The target was an alpha/beta hydrolase family protein.

Target sequence: MGAPATEWFVSTFFREVHTYLRGYDGSARFRVRARIAEAVAARRPDIVMAHSLGSVATYEALWAYPHLKVDLLITLGSPLALPHAVFDRLEPAPVNGRGRRPPGVKQWVNLADPGDLVAIPPGGVEATFDGVDTDRSGSVAIHTFDFHLVANYLASPRVADLLGPGLA

Starting minibinder sequence: MNKATVKDDNSVVIKIKGLPPKKFPYKSQKQAKRAGKIYKDVLDQLDEMSEKGQPPYPVFPVKYPDN

Folding the sequences together gives this model.
């Protein structure tokens, strides 16, 4: 993928981020969080896997609906720690420069390929959010040139390794 | 169609459209079956998303099969 395709991808991603985070009247943020909360309430899941902007919306949904319980949250290719554009605009806002695991989430594992263009800075989620499982979080090698695609994360060894053992 | 298959050798084979098959070993048949059921649920949700034109917020809520 050459420089023009990279610029197109990054521009498109930030447009989607802007659309979600506006929150004003367009209400995409509010509707998306409510829809995620409804899915969690209805399915009563043990695990939630959330990719890219889905991880941002899930983080905010689980804070907005703190009665919802999730044993394991897995964030994949997450822009949660992206300075200014995401981190500083989260609801709830970071306190003293730090986000926190949502109250209904028992364990939080974050995985990102180092080449993922939106999961920036590398290791940022582990470094700037309290309550992330640092032993099981980190880099995942996707071994393709499409480092952000959800399918590549789902079919990765690090995700596979999380699914066989029982929850702690 | 995306697919997860549990093998007799304690592995799970994952087939996602557009990707080469991936094979993941587990310590036991019990772990392989657990992972396989979870993957089946996730891949069914991914199939549904693809049929409805890819939502911008990929989220996959799943239950452990043993709970």
């Amino acid at each position: 993928m050459g420089a023009p395709a990279t610029e197109w991808f990054v521009s498109t991603f930030f447009r989607e981020v802007h659309t979600y985070l506006r929150g004003y009247d367009g209400s995409a943020r509010f509707r998306v969080r409510a829809r995620i909360a409804e899915a969690v309430a209805a399915r009563r899941p043990d695990i939630v896997m959330a990719h890219s902007l889905g991880s941002v919306a899930t983080y905010e949904a689980l804070w907005a609906y703190p009665h919802l319980k999730v044993d394991l949250l897995i964030t994949l290719g997450s822009p949660l720690a992206l300075p200014h554009a995401v981190f500083d605009r989260l609801e709830p806002a970071p306190v003293n420069g730090r986000g926190r695991r949502p109250p209904g989430v028992k364990q939080w594992v974050n995985l990102a390929d180092p080449g993922d263009l939106v999961a920036i800075p590398p290791g940022g989620v582990e470094a700037t959010f309290d309550g992330v499982d640092t032993d099981r979080s980190g880099s995942v090698a996707i071994h393709t040139f499409d480092f952000h695609l959800v399918a590549n994360y789902l079919a990765s060894p690090r995700v596979a390794d999380l699914l066989g053992p029982g929850l702690a | 169609m995306n697919k997860a298959t549990v093998k007799d050798d304690n592995s799970v084979v994952i087939k996602i459209k557009g990707l080469p098959p991936k094979k993941f070993p587990y310590k036991s048949q019990k772990q392989a079956k657990r992972a396989g059921k979870i993957y089946k649920d996730v891949l069914d949700q991914l199939d549904e998303m693809s049929e409805k034109g890819q939502p911008p917020y990929p989220v996959f809520p799943v239950k452990y099969p043993d709970n």

However plausible they look, the structures and binding effects described here were predicted, not measured.

The first variant carried K63Y, at a binder loop lysine that lay against target R44 and hydrogen-bonded to its backbone. The calculation disfavored it relative to the starting design, which remained the baseline. The tyrosine only grazed target R43 through D46, and several other contacts dropped away. Losing the hold on R44 probably loosened this edge of the interface.

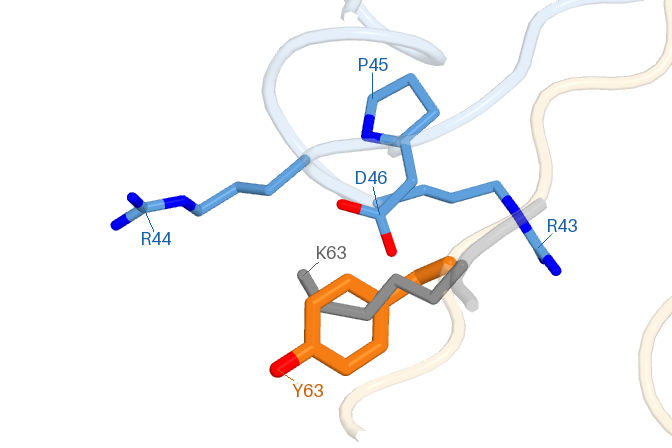
K63Y beside target R43, R44, P45 and D46, with the old side chain in gray, the new one in orange and target residues in blue. Only one of the repeated predictions is pictured each time, with dashes for its possible hydrogen bonds; the discussion ignores those that don't recur across predictions.

F24Y added a hydroxyl to a binder strand residue that rested on target A155, S156, P157 and A160. The calculation had no real preference, so the mutation was not kept. The ring held the same neighbors and gained a hydrogen bond to the A155 backbone, which may only have repaid the cost of taking the hydroxyl out of water.

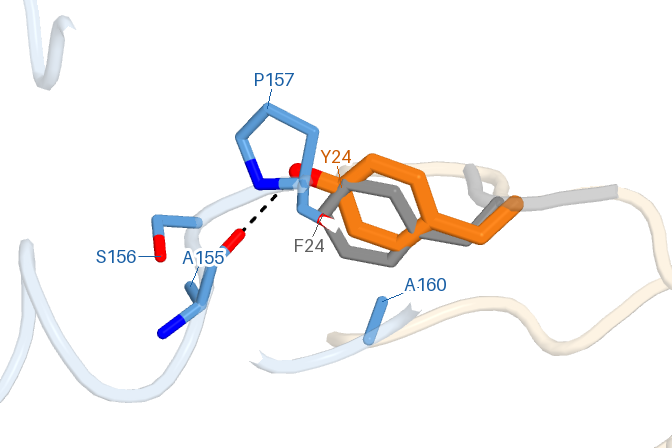
F24Y with target A155, S156, P157 and A160.

In the binder's helix, I38N replaced an isoleucine that leaned on target L163. This variant was disfavored. The asparagine still touched L163 and hydrogen-bonded to its backbone, but binder A35 lost contact with that leucine. A polar amide was apparently a poor substitute for hydrocarbon against this greasy side chain.

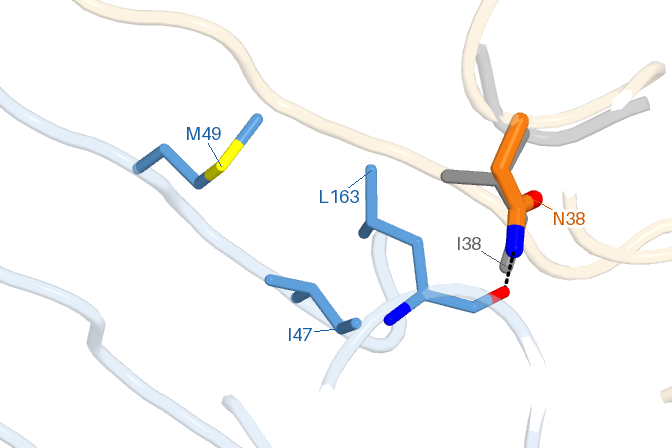
I38N near target I47, M49 and L163.

F60M altered a binder strand residue that paired with the backbone of target M49 and set its ring against M49, V150 and L154. The calculation favored the baseline over it. Methionine preserved the backbone pairing and the M49 contact but no longer reached V150 or L154, suggesting that a slim, flexible chain could not fill this hydrophobic site as the ring had.

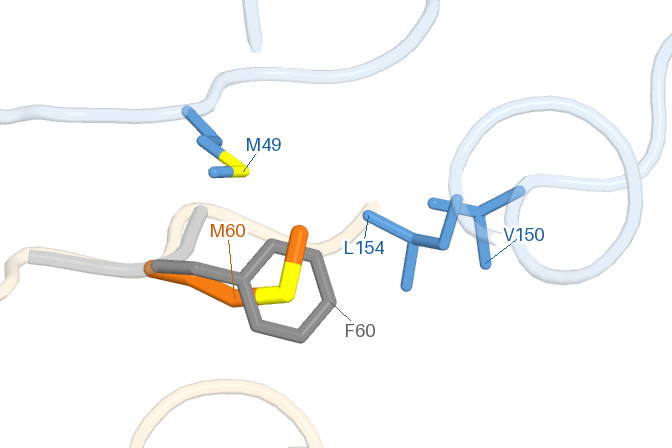
F60M among target M49, V150 and L154.

I16V shortened a binder loop residue that touched target A151. It was neither favored nor disfavored, and the baseline stood. Valine merely brushed target A151 and A155, so the original contact probably contributed little.

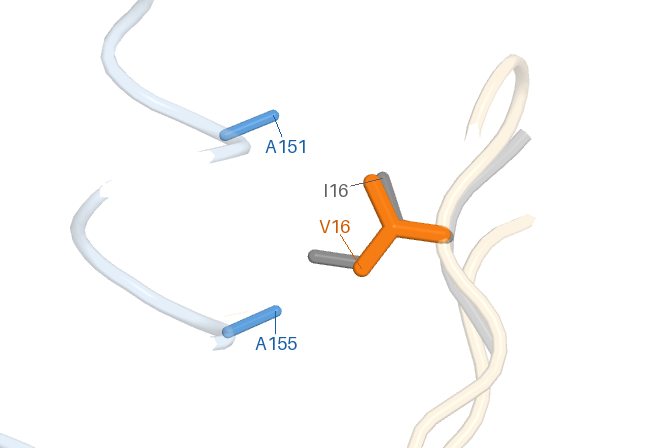
I16V next to target A151 and A155.

The next variant combined K22P and Y57H. Binder K22, in a strand, had hardly reached target A155, while the loop residue Y57 lay against target Y20, V32, L53 and G54. The pair was disfavored by the calculation. Proline settled against A155, and histidine hydrogen-bonded to target E16 and S52 while keeping only L53 of the tyrosine's partners. Either the lost aromatic packing or a proline in a strand could have been responsible.

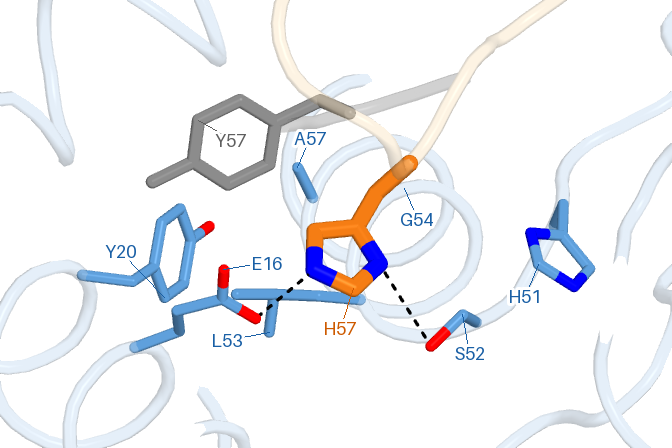
Y57H with target E16, Y20, H51, S52, L53, G54 and A57.

Y57H was then paired with F60M, changing both the ring beside target Y20 and V32 and the ring spanning target M49, V150 and L154. This combination was also disfavored. Histidine again bonded to target E16 and S52, and methionine again held only M49. The new polar contacts seemingly could not make up for the hydrophobic surface given away.

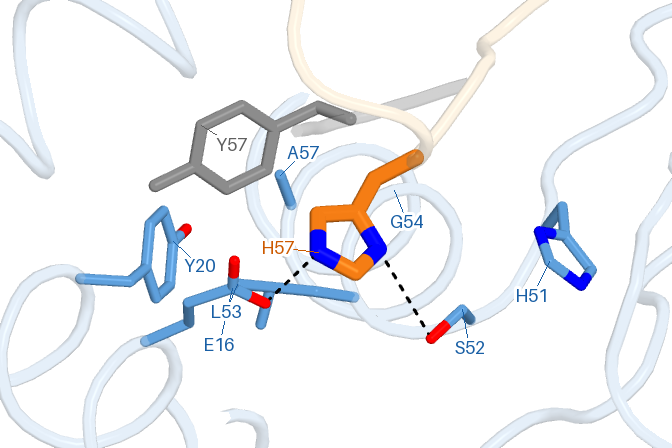
Y57H amid target E16, Y20, H51, S52, L53, G54 and A57.

R34L replaced an arginine of the binder's helix that hydrogen-bonded to the backbone of target G164 and touched P165 and G166. The calculation was indifferent, and arginine stayed. Leucine found target L167 instead, while binder Q31, A35 and Q45 lost contacts. The new hydrophobic contact may have roughly balanced those losses.

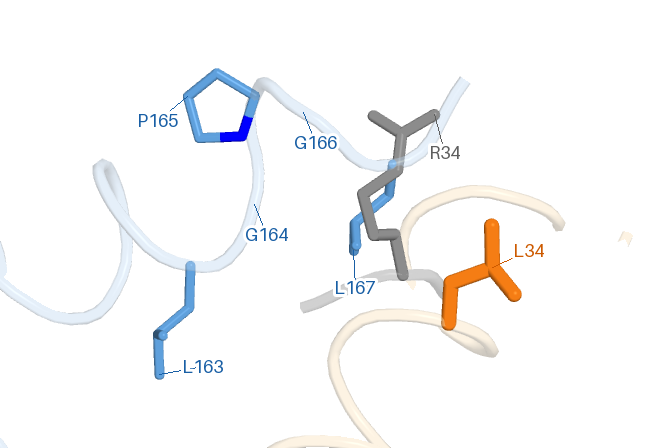
R34L alongside target L163 through L167.

Y57S and F60L together put smaller side chains where the binder's tyrosine met target Y20, V32, L53 and G54 and its phenylalanine met M49, V150 and L154. The calculation disfavored the result. Serine touched only L53, and leucine retained just the backbone bond to M49. Both sites were probably underfilled, though their shares of the penalty could not be separated.

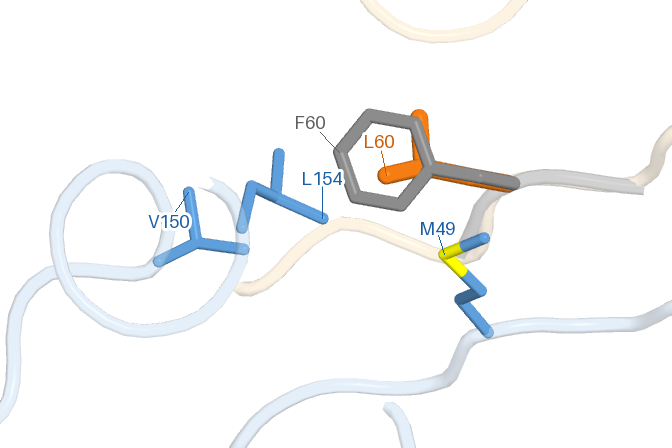
F60L with target M49, V150 and L154.

Another variant joined Y39V to Y57S. Binder Y39, on the helix, had rested on target A160 and L163 and hydrogen-bonded to the backbones of L154 and A160, while Y57 covered the patch around target Y20 and L53. This variant was strongly disfavored. Valine reached only L154, serine only L53, and binder L19 came away from target A151 and N152. Removing large rings from separate patches at once likely cost too much buried surface.

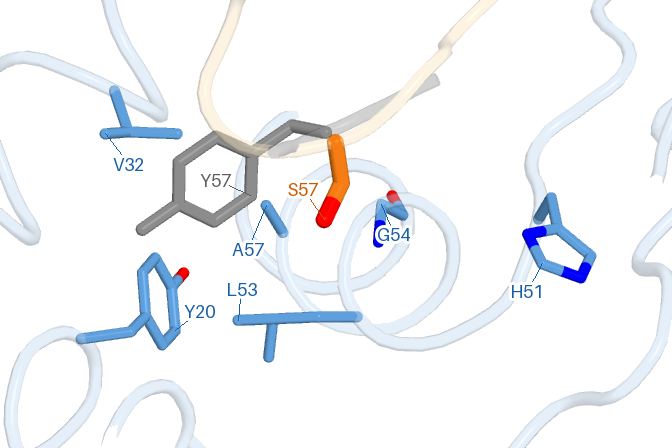
Y57S with target Y20, V32, H51, L53, G54 and A57.

R34N put a short amide in place of the binder arginine that contacted target G164 through G166. It came out about level with the baseline and was not adopted. Like leucine before it, asparagine lay against target L167. With charged, hydrophobic and neutral polar residues faring alike, this position appeared permissive.

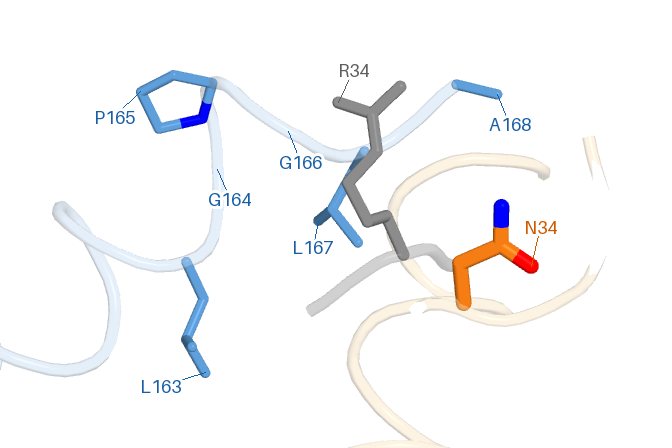
R34N alongside target L163 through A168.

K22E reversed the charge of the binder lysine that skimmed target A155. The calculation leaned neither way, leaving the baseline unchanged. Glutamate made equally scant contact, and presumably neither charge had a target partner close enough to matter.

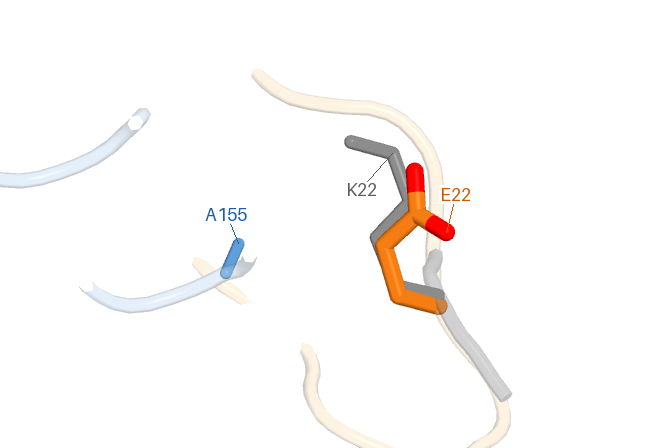
K22E near target A155.

Y39F and P56R came next. Binder Y39 had touched target A160 and L163 and bonded to the L154 and A160 backbones, while P56, in a binder loop, scarcely met target E16 and L53. The calculation favored this variant, and it became the baseline. Phenylalanine kept the A160 and L163 contacts without the hydrogen bonds, and arginine formed a salt bridge with E16. Elsewhere, binder K22 gained a hydrogen bond to the target A155 backbone. The benefit could have come from the charge pair, the more hydrophobic ring or both, as neither mutation was tried alone.

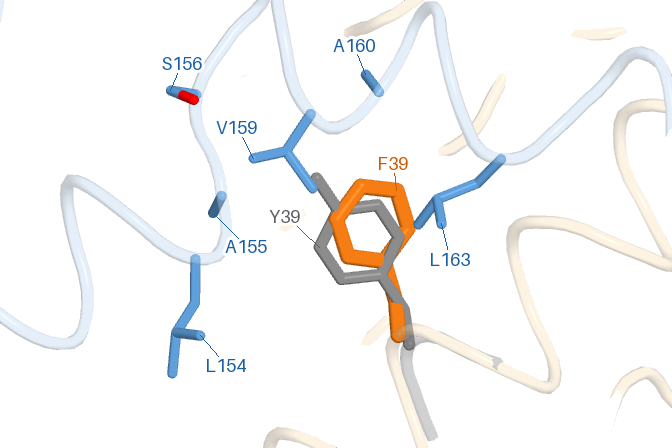
Y39F with target L154, A155, S156, V159, A160 and L163.

On that new baseline, F39W enlarged the binder ring lying on target A160 and L163. It was favored in turn and carried forward with P56R. Tryptophan kept those neighbors and extended to target L154. Binder L19 regained target A151 and N152, and binder Y26 met target L167, although K22 and Y26 lost their hydrogen bonds to the target backbone. The broader indole probably covered this hydrophobic patch more completely.

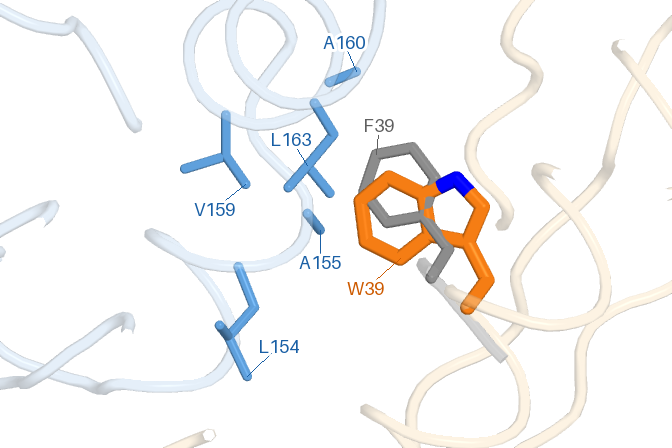
F39W with target L154, A155, V159, A160 and L163.

L46Q and F60L changed a leucine of the binder's helix on the fringe of target V150, A151 and L154, along with the phenylalanine seated against M49, V150 and L154. The calculation disfavored them heavily. Glutamine stayed on the fringe, and the new leucine kept its backbone bond and contact with M49 but lost V150 and L154. That loss echoed F60M, although a polar group beside the same hydrophobic patch may have added to the cost.

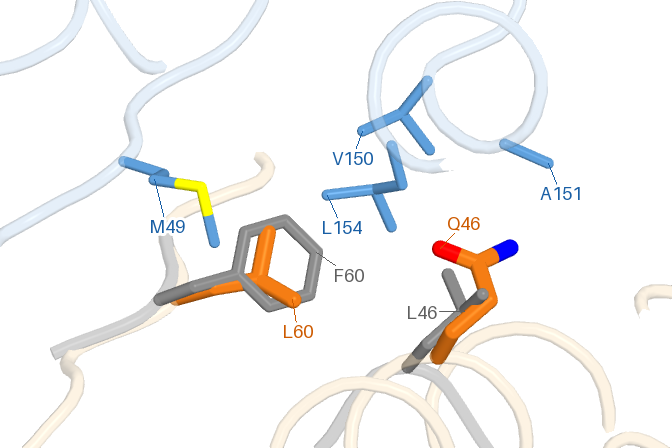
F60L and L46Q with target M49, V150, A151 and L154.

F60S, made alone, exchanged the binder ring against target M49, V150 and L154 for a small polar side chain. It was disfavored by a wide margin. Serine still paired with and touched M49, but V150 and L154 were lost, with no contact changes elsewhere. This pointed to the ring itself as important, beyond the backbone pairing.

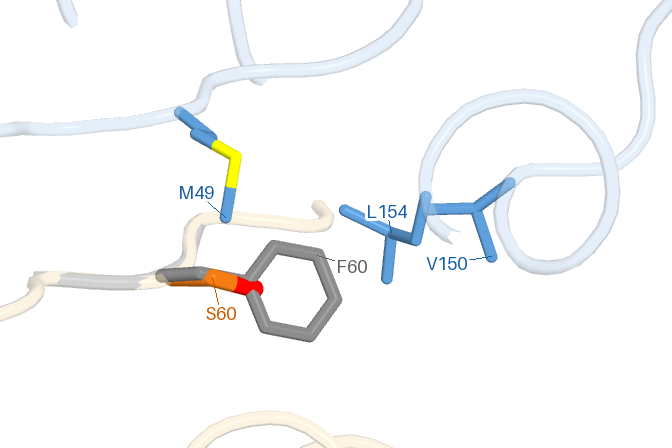
F60S among target M49, V150 and L154.

V42F enlarged a valine of the binder's helix that nestled against target M49 and L154. The calculation strongly disfavored the mutation. Phenylalanine kept M49 but traded L154 for target L163, and binder V62 lost its packing with target I47. With other contacts gained, the contacts alone did not explain so large a penalty; the ring may have been too bulky for the space.

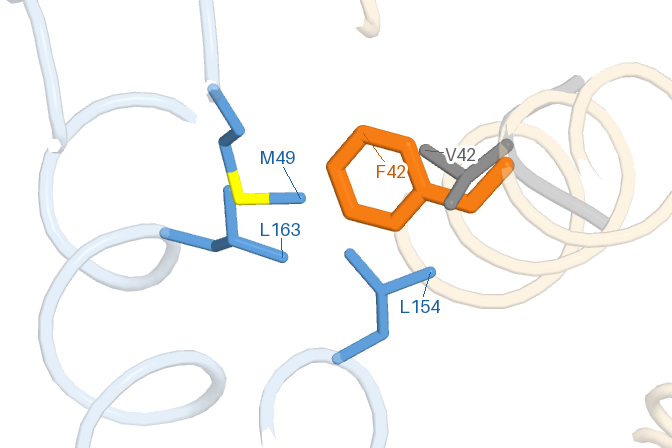
V42F with target M49, L154 and L163.

The best design overall carried Y39W, reached by way of phenylalanine, and P56R. The calculation strongly favored it over the starting design, and its interface was predicted with confidence.

Final sequence: MNKATVKDDNSVVIKIKGLPPKKFPYKSQKQAKRAGKIWKDVLDQLDEMSEKGQPRYPVFPVKYPDN

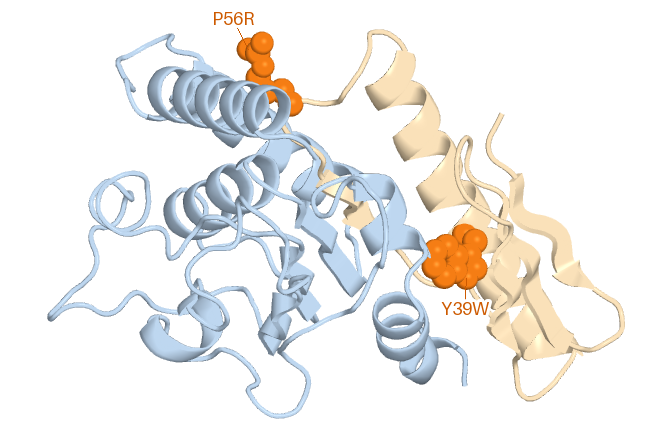
The final complex, with the target in pale blue, the binder in pale orange and the side chains changed by Y39W and P56R as orange spheres.

Taken together, the predictions favored a binder that paired its backbone, from P58 to V62, with the target stretch from D46 to H51 and covered the neighboring hydrophobic surface with well-fitted side chains. On the binder, that meant phenylalanine at 60 against target M49, V150 and L154, tryptophan at 39 across target L154, A160 and L163, and a compact valine at 42. They also favored keeping a hydrophobic isoleucine at 38 beside target L163 and a lysine at 63 beside target R44.

Tyrosine at binder position 57 and arginine at 56 looked useful, but neither position was changed alone, and in the final model R56 touched target E16 without the salt bridge. Binder positions 16, 24 and 34 tolerated the mutations tried, as did 22 for a charge reversal. The predictions argued against shrinking the aromatic anchors, putting a bulky ring at 42, or giving up hydrophobic coverage in exchange for new hydrogen bonds.